A nanobody against a Galbibacter lipocalin family protein

The starting design was a nanobody (VHH) that sat mainly against the strands of a lipocalin family protein from Galbibacter, with its CDR2 loop at the centre of the interface. Nothing was tested at the bench: structures and outcomes alike were computed. Numbering is sequential along each chain and follows no antibody scheme.

Target: MKRFLFFSLLTLFITFTSCSNDDDGYTPYNQRLIGQWFLTGVTQNGMLTAPDECTSQTYLNFVNLEDVITQSYGKDMNDVCNSTAAEAFKYAVSENLQLVLFDDEEAFNIFDIIDLTGNELTIEDSGNGIQLVFQK

Starting nanobody: EVQLVESGGGLVQPGGSLRLSCAASGFTLSKSNMSWVRQAPGKGLEWVSYISSIFFLTNYADSVKGRFTISRDNSKNTLYLQMNSLRAEDTASYYCARWDPLRLAYDVWGQGTLVTVSS

Here is the predicted structure of the unmutated complex.
């Protein structure tokens, strides 16, 4: 079922309680996310494509209920595989099933969780509608 | 003060190329989701291209796919738009803008740089 982005995230930040209280009714998504997930698909304009051998090294590692490490891989214009440094964020899952990645200062990224199974995570970038498929 | 400043616009013949720059100050460009947006004379805003802060995601309007390339240089805190195979319909003021995912809107805009494609 398709999700709609109707809520102000400022209000949702006030209601995030994922890290302080294990019994707050928030926990199923954070706990199900724990582990390392590798990029296996990108859907753009309705077309699913598999990443190449460089880009497929891109991962999300949800280390615990609050912390995620990610590293992005991609080929440059000379066909050389490059990566970011491993980047650490805090994360939360909102009541509207949005995965929020943030740090203390400036970084703030929001993805809609489209699907989550035991071994597959599909998220959608709110700014451009690109879907990413990750697998454990 | 948060600021975006575009440059690199000008007059170019059809089939030519230009590279636009967008210098950011007051915030870290690599931690932001950024777009190029254009406005042709007498028309509304048209989204052109997007680059994400993570995952190396880029996207383009159908009208520019294969001709335009968005990129950034994190060491210079600068966003770029490489425009190739320019056409008369690419004539517009080009703006860079920062996406605010909390408000689902662009919260910082540059003043724009004019690109004119004419023989």
């Amino acid at each position: 079922m398709k999700r709609f982005l109707f809520f102000s995230l400022l209000t949702l930040f006030i209601t995030f309680t994922s890290c302080s209280n294990d019994d707050d009714g928030y926990t199923p998504y954070n706990q199900r996310l724990i582990g390392q997930w590798f990029l296996t698909g990108v859907t753009q304009n309705g077309m699913l494509t598999a990443p190449d051998e460089c880009t497929s090294q891109t991962y999300l590692n949800f280390v615990n209920l609050e912390d995620v490490i990610t590293q992005s891989y991609g080929k440059d214009m000379n066909d050389v595989c490059n990566s970011t440094a491993a980047e650490a964020f805090k994360y939360a899952v909102s009541e509207n099933l949005q995965l929020v990645l943030f740090d203390d200062e400036e970084a703030f990224n929001i993805f809609d969780i489209i699907d989550l199974t035991g071994n597959e995570l599909t998220i959608e970038d709110s700014g451009n509608g690109i879907q990413l498929v990750f697998q454990k | 003060e948060v600021q975006l400043v575009e440059s690199g616009g000008g007059l170019v013949q059809p089939g030519g190329s230009l590279r636009l720059s967008c210098a950011a100050s007051g915030f870290t460009l690599s931690k932001s989701n950024m777009s190029w947006v254009r406005q042709a004379p007498g028309k509304g805003l048209e989204w052109v291209s997007y680059i994400s802060s993570i995952f190396f995601l880029t996207n383009y309007a159908d009208s520019v796919k294969g001709r335009f390339t968005i990129s950034r240089d994190n060491s210079k805190n600068t966003l770029y738009l490489q425009m190739n195979s320019l056409r008369a319909e690419d004539t517009a003021s080009y703006y860079c803008a920062r996406w605010d995912p909390l408000r689902l809107a662009y919260d910082v805009w540059g003043q724009g740089t004019l690109v004119t494609v004419s023989s």

CDR2 set Phe55 among the target's Thr58, Leu60, Phe111, Leu132 and Phe134, with Phe56 lying along target residues 72 to 74. The nanobody's Tyr50 and Ser53 hydrogen-bonded to target Asp125 and Asn109, respectively. From CDR1, Lys31 formed a salt bridge with target Asp103, while CDR3 rested on target Phe108, Ile110 and Gly127. This design was the first lead, and each variant was built on the lead of the time.

1. With leucine 57 to isoleucine in CDR2 and proline 101 to valine in CDR3, predicted affinity stayed level. Ile57 kept leucine's packing on target Ile130 and Leu132. Val101 added target Asn109 to its Ile110 contact, while a few contacts elsewhere lapsed. Neither substitution was kept.

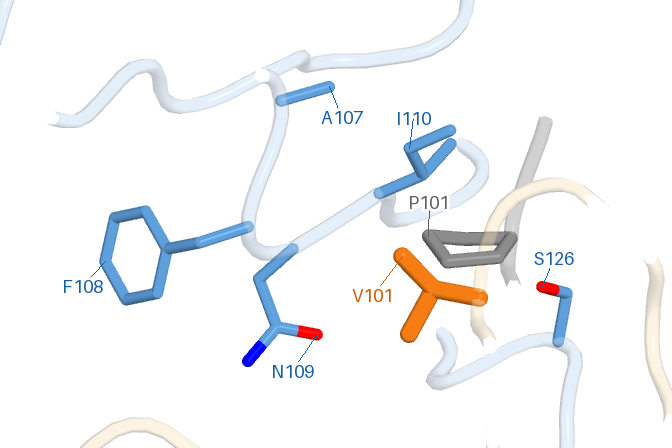
Proline 101 to valine near target Asn109 and Ile110, with the old side chain gray, the new one orange and target residues blue. In every panel, a dashed line is a polar contact in that particular model; only those that persist from model to model count as bonds in the text.

2. Leucine 57 to glycine with proline 101 to tyrosine gave a weaker predicted binder than the current lead. Tyr101 gained packing and a hydrogen bond to target Asp125, but Gly57, lacking a side chain, let go of target Ile130 and Leu132. That loss may have outweighed the gain, and the pair was dropped.

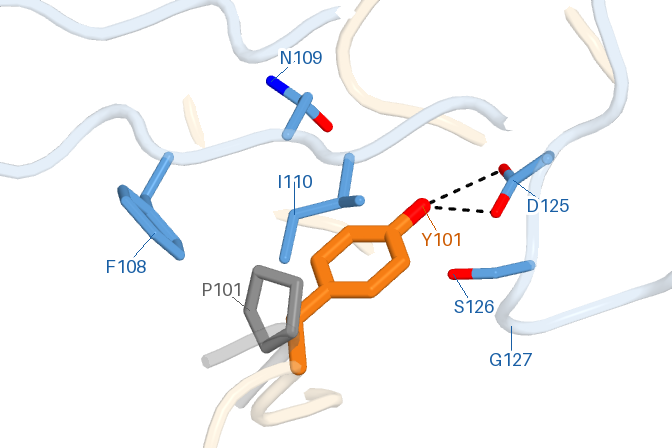
Proline 101 to tyrosine near target Phe108, Ile110 and Asp125.

3. The alanine 105 to glycine variant, set against the current lead, was computed to be equivalent. Neither residue at this CDR3 position made steady contact with the target, and alanine stayed.

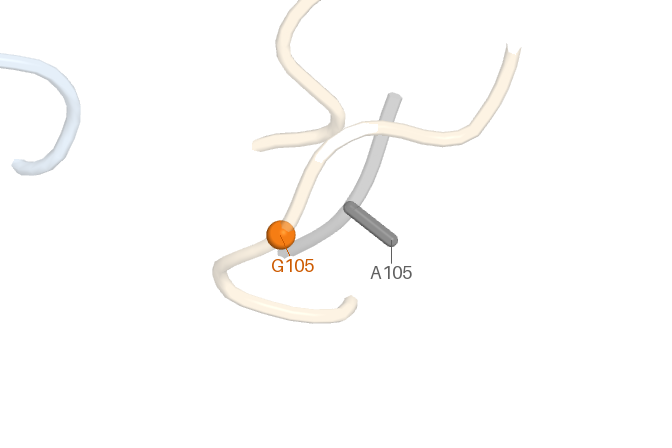
Alanine 105 to glycine, with no target residue close enough to draw.

4. Changing leucine 102 to phenylalanine in CDR3 left the modelled hold neither tighter nor looser. The ring gave up leucine's contacts with target Leu9 and Phe108 for one with Ile110, apparently an even hydrophobic trade. The lead was unchanged.

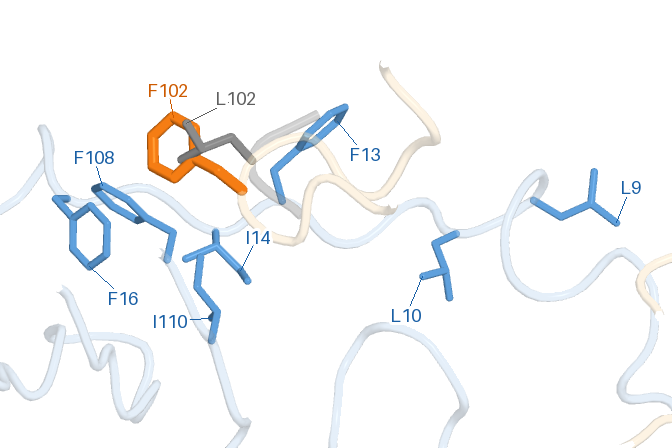
Leucine 102 to phenylalanine near target Leu9, Phe108 and Ile110.

5. After phenylalanine 27 to leucine in CDR1, predicted affinity was flat. Both side chains only grazed target Glu106, so little was at stake, and phenylalanine remained.

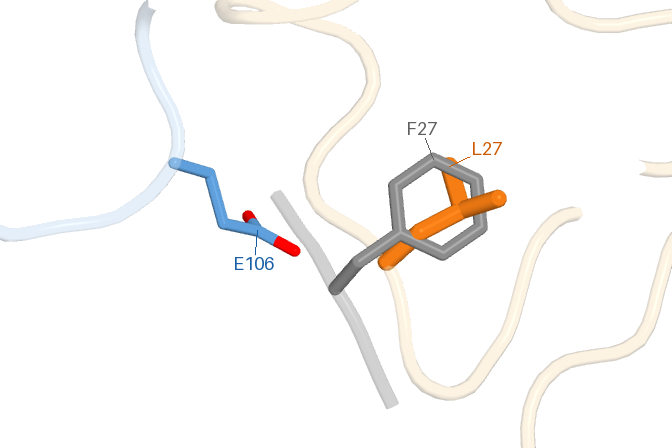
Phenylalanine 27 to leucine beside target Glu106.

6. Phenylalanine 27 to leucine with leucine 57 to lysine made a far weaker predicted binder. Lys57 still lay on target Ile130 and Leu132, but the pose shifted and the nanobody's Thr28 lost a hydrogen bond to target Glu106. Since Leu27 alone had been neutral, suspicion fell on lysine's charge beside hydrophobic side chains. Both were discarded.

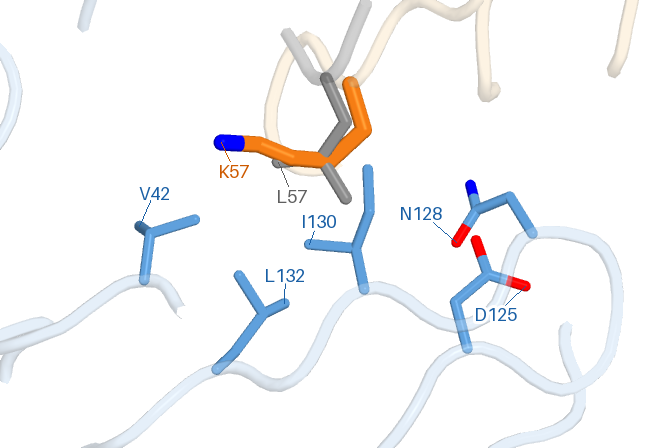
Leucine 57 to lysine near target Ile130 and Leu132.

7. The leucine 104 to arginine variant was predicted to bind more strongly and became the current lead. At this CDR3 position leucine had merely brushed target Ser126, whereas the long, positive arginine reached target Asp112. That salt bridge probably explained the gain, along with new packing of the nanobody's Trp99 on target Ser126.

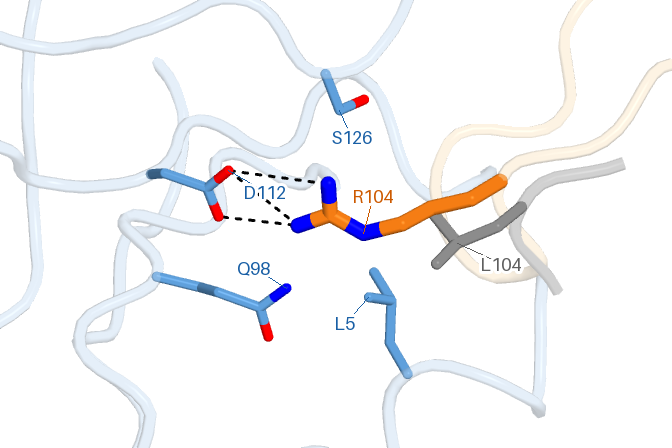
Leucine 104 to arginine near target Asp112 and Ser126.

8. Leucine 102 to phenylalanine, now alongside Arg104, made no real difference to the modelled hold. Leucine in this lead packed on target Ile110, and the ring added Phe108 without evident benefit. It was not retained.

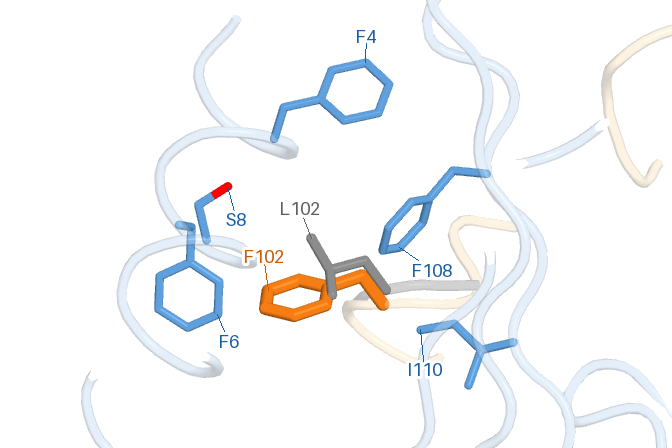
Leucine 102 to phenylalanine near target Phe108 and Ile110.

9. With lysine 31 to arginine in CDR1, predicted affinity rose. Lysine had by now paired with target Glu105. Arginine instead bridged to target Glu87 and Asp103 and packed on Phe89 and Phe108. Its broad, flat guanidinium group seemed suited to this mixture of acids and aromatic rings, and it was carried forward.

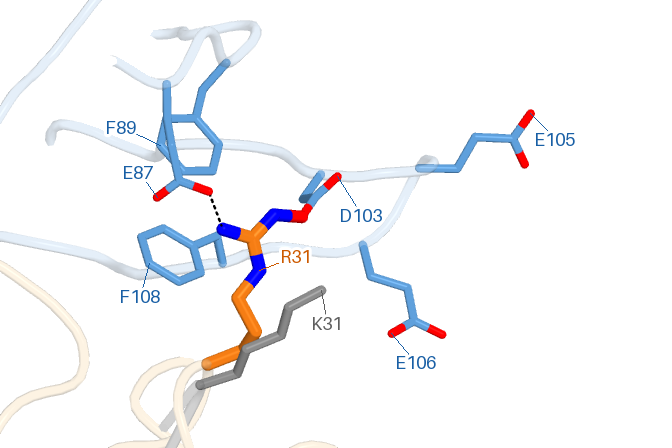
Lysine 31 to arginine among target Glu87, Phe89, Asp103 and Phe108.

10. As a variant of the current lead, serine 53 to leucine in CDR2 was a much weaker predicted binder. Serine had packed on target Phe108 and hydrogen-bonded to Asn109. Leucine's side chain could not make that bond and only skimmed both residues, suggesting a need for a compact polar group. Serine stayed.

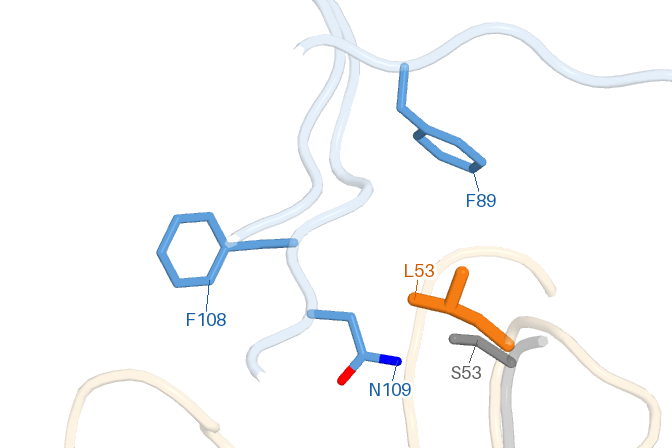
Serine 53 to leucine beside target Phe89, Phe108 and Asn109.

11. The leucine 57 to valine variant matched the current lead in computed binding. Valine kept target Leu132 and also touched Ile130, so a smaller hydrophobic residue appeared adequate. It was not adopted.

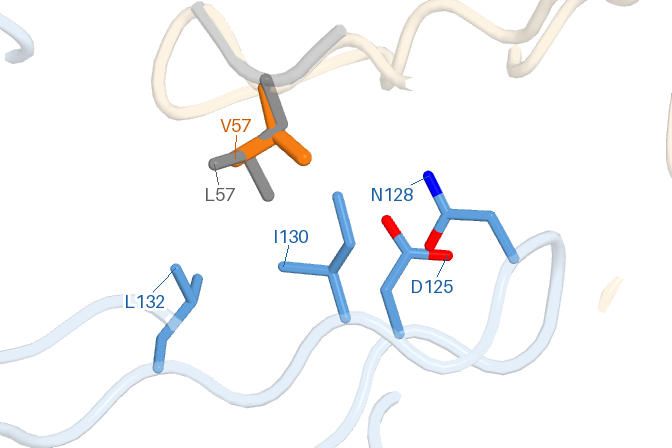
Leucine 57 to valine near target Ile130 and Leu132.

12. Changing both serine 53 and isoleucine 54 to arginine greatly loosened the modelled hold. The arginines found salt bridges to target Asp103 and Glu87, but the pose moved. Target Asn109 lost its hydrogen bonds to nanobody positions 33 and 53, and the nanobody's Arg31 lost target Glu87 and Phe89. Perhaps the bulky cations competed with Arg31. Neither was kept.

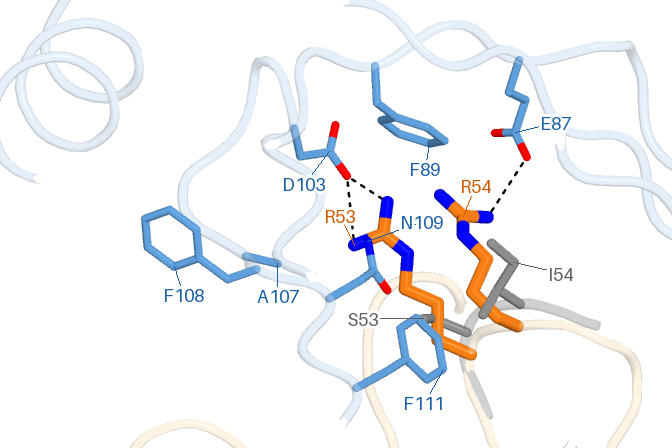
Serine 53 and isoleucine 54 to arginine near target Glu87, Asp103 and Asn109.

13. With serine 53 to asparagine and leucine 57 to glutamine, predicted affinity went up. Asn53 preserved serine's contacts and added a hydrogen bond to the backbone of target Phe108, while Gln57 packed on target Leu132 as leucine had. The nanobody's Arg31 released target Glu87 and Phe89. The new bond was a plausible cause, though neither substitution was tried alone. Both entered the lead.

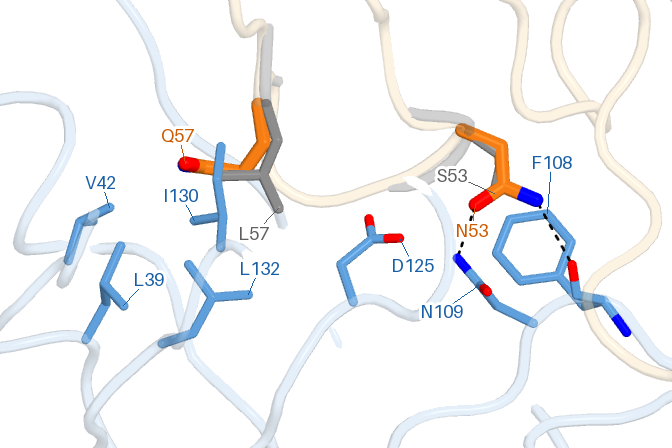
Serine 53 to asparagine and leucine 57 to glutamine near target Phe108, Asn109 and Leu132.

14. Serine 52 to proline in CDR2 with leucine 102 to phenylalanine gave a stronger predicted binder, and both were carried forward. Pro52, like serine, scarcely met target Asp125. Phe102 spread beyond target Ile110 onto Val100, Ala107 and Asn109, and the nanobody's Gln57 gained a backbone hydrogen bond with target Asn128. Phenylalanine had twice been neutral, so its surroundings seemed to matter, possibly through proline stiffening CDR2.

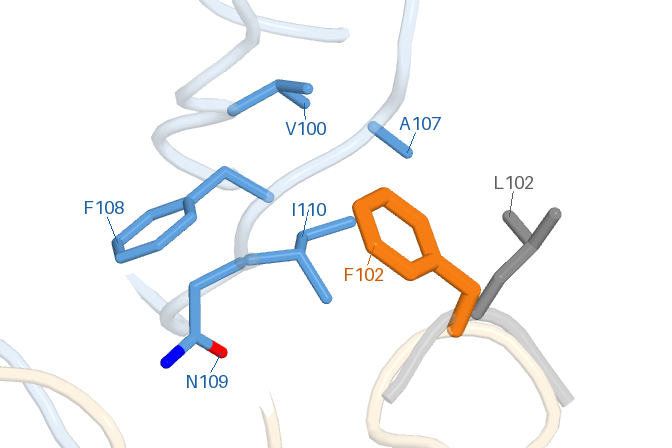
Leucine 102 to phenylalanine against target Val100, Ala107, Asn109 and Ile110.

15. The variant combining asparagine 53 to tyrosine and phenylalanine 102 to asparagine was predicted to bind far more weakly. Tyr53 packed on target Phe89 and Asn109 but lost asparagine's hydrogen bonds. Small, polar Asn102 touched target Phe108 and Ile110, leaving Val100, Ala107 and Asn109. Either could have been responsible, and both were dropped.

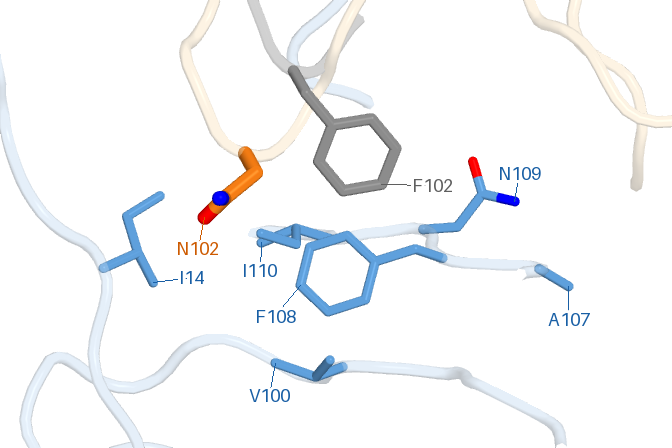
Phenylalanine 102 to asparagine near target Val100, Phe108 and Ile110.

16. Changing tyrosine 50 to phenylalanine and phenylalanine 55 to tyrosine, both in CDR2, loosened the modelled hold sharply. Phe50 kept its packing but lacked the hydroxyl that had bonded to target Asp125. Tyr55 left the largely hydrophobic pocket around target Leu60, Phe111 and Phe134, only grazing Ser72. Its hydroxyl may have been hard to bury, although the two effects could not be separated. The lead stood.

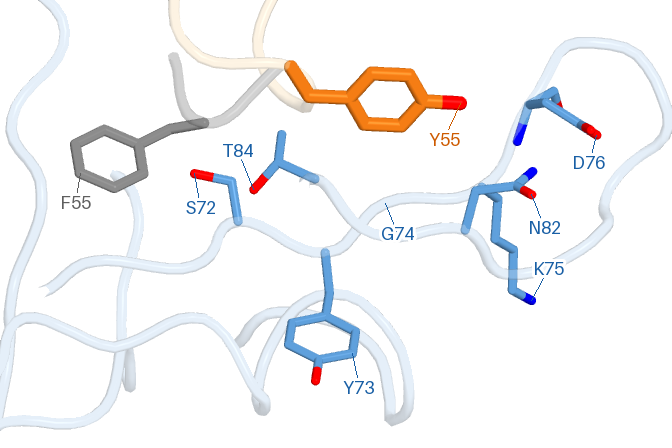
Phenylalanine 55 to tyrosine near target Ser72, Tyr73 and Gly74, with the old binder laid onto the new pose.

17. With arginine 31 to lysine and glutamine 57 to leucine, predicted affinity fell steeply. Lys31 bridged to target Asp103 and Glu105 but left Phe108, and Leu57 lost the backbone bond with target Asn128. The pose shifted, and the nanobody's Asn53 and Ile54 also came off target Phe108. Later substitutions may have come to depend on the residues reverted here, which stayed in the lead.

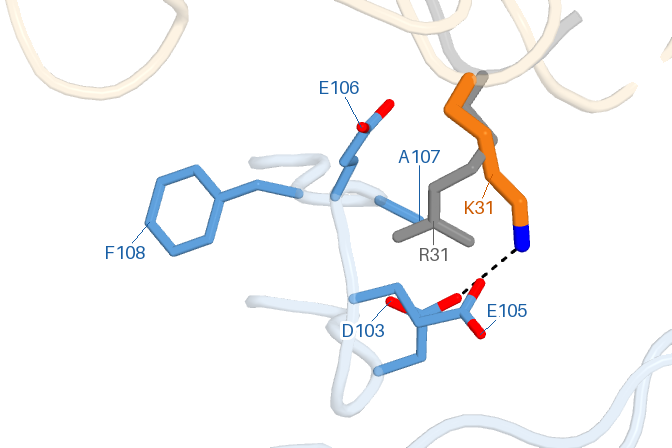
Arginine 31 to lysine near target Asp103, Glu105 and Phe108.

18. As a variant of the current lead, phenylalanine 102 to proline was a much weaker predicted binder and was set aside. Proline touched target Phe108 and Ile110 but gave up Val100, Ala107 and Asn109, while the nanobody's Arg31 and Asn53 lost target Phe108. Its small ring and constrained backbone probably disturbed the fit along this strand.

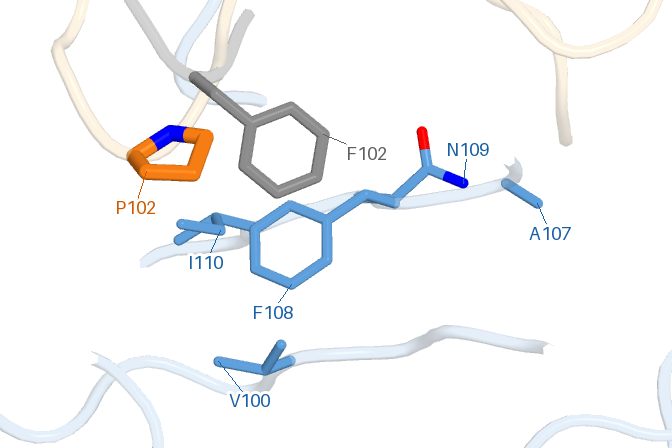
Phenylalanine 102 to proline near target Val100, Phe108 and Ile110.

The best design overall was variant 14, carrying Arg31, Pro52, Asn53, Gln57, Phe102 and Arg104. It was predicted to bind far better than the start, with a confidently modelled interface.

Final nanobody: EVQLVESGGGLVQPGGSLRLSCAASGFTLSRSNMSWVRQAPGKGLEWVSYIPNIFFQTNYADSVKGRFTISRDNSKNTLYLQMNSLRAEDTASYYCARWDPFRRAYDVWGQGTLVTVSS

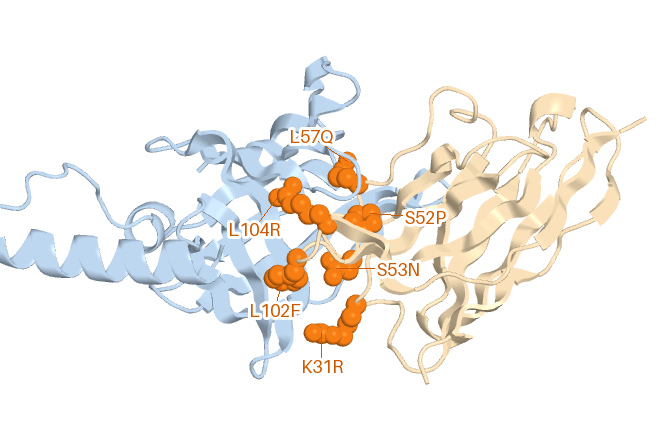
The final complex, with the target pale blue, the nanobody pale orange and side chains that differ from the start as orange spheres.

For this target, the predictions favored a hydrophobic CDR2 core, with Phe55 in the pocket and Ile54 and Phe56 beside it, flanked by hydrogen bonds from Tyr50 to target Asp125 and from a compact polar residue at 53 to target Asn109. They favored arginine at nanobody positions 31 and 104, facing target Asp103 and Asp112. Position 57 accepted aliphatic residues early on and ended as glutamine, while phenylalanine at 102 helped only in the variant that also brought Pro52. The predictions argued against leucine at 53 and proline at 102. From paired substitutions, and so less certainly, they also disfavored arginines at 53 and 54, tyrosine at 53 or 55, phenylalanine at 50, glycine or lysine at 57, and asparagine at 102. New salt bridges did not rescue variants that displaced the surrounding contacts.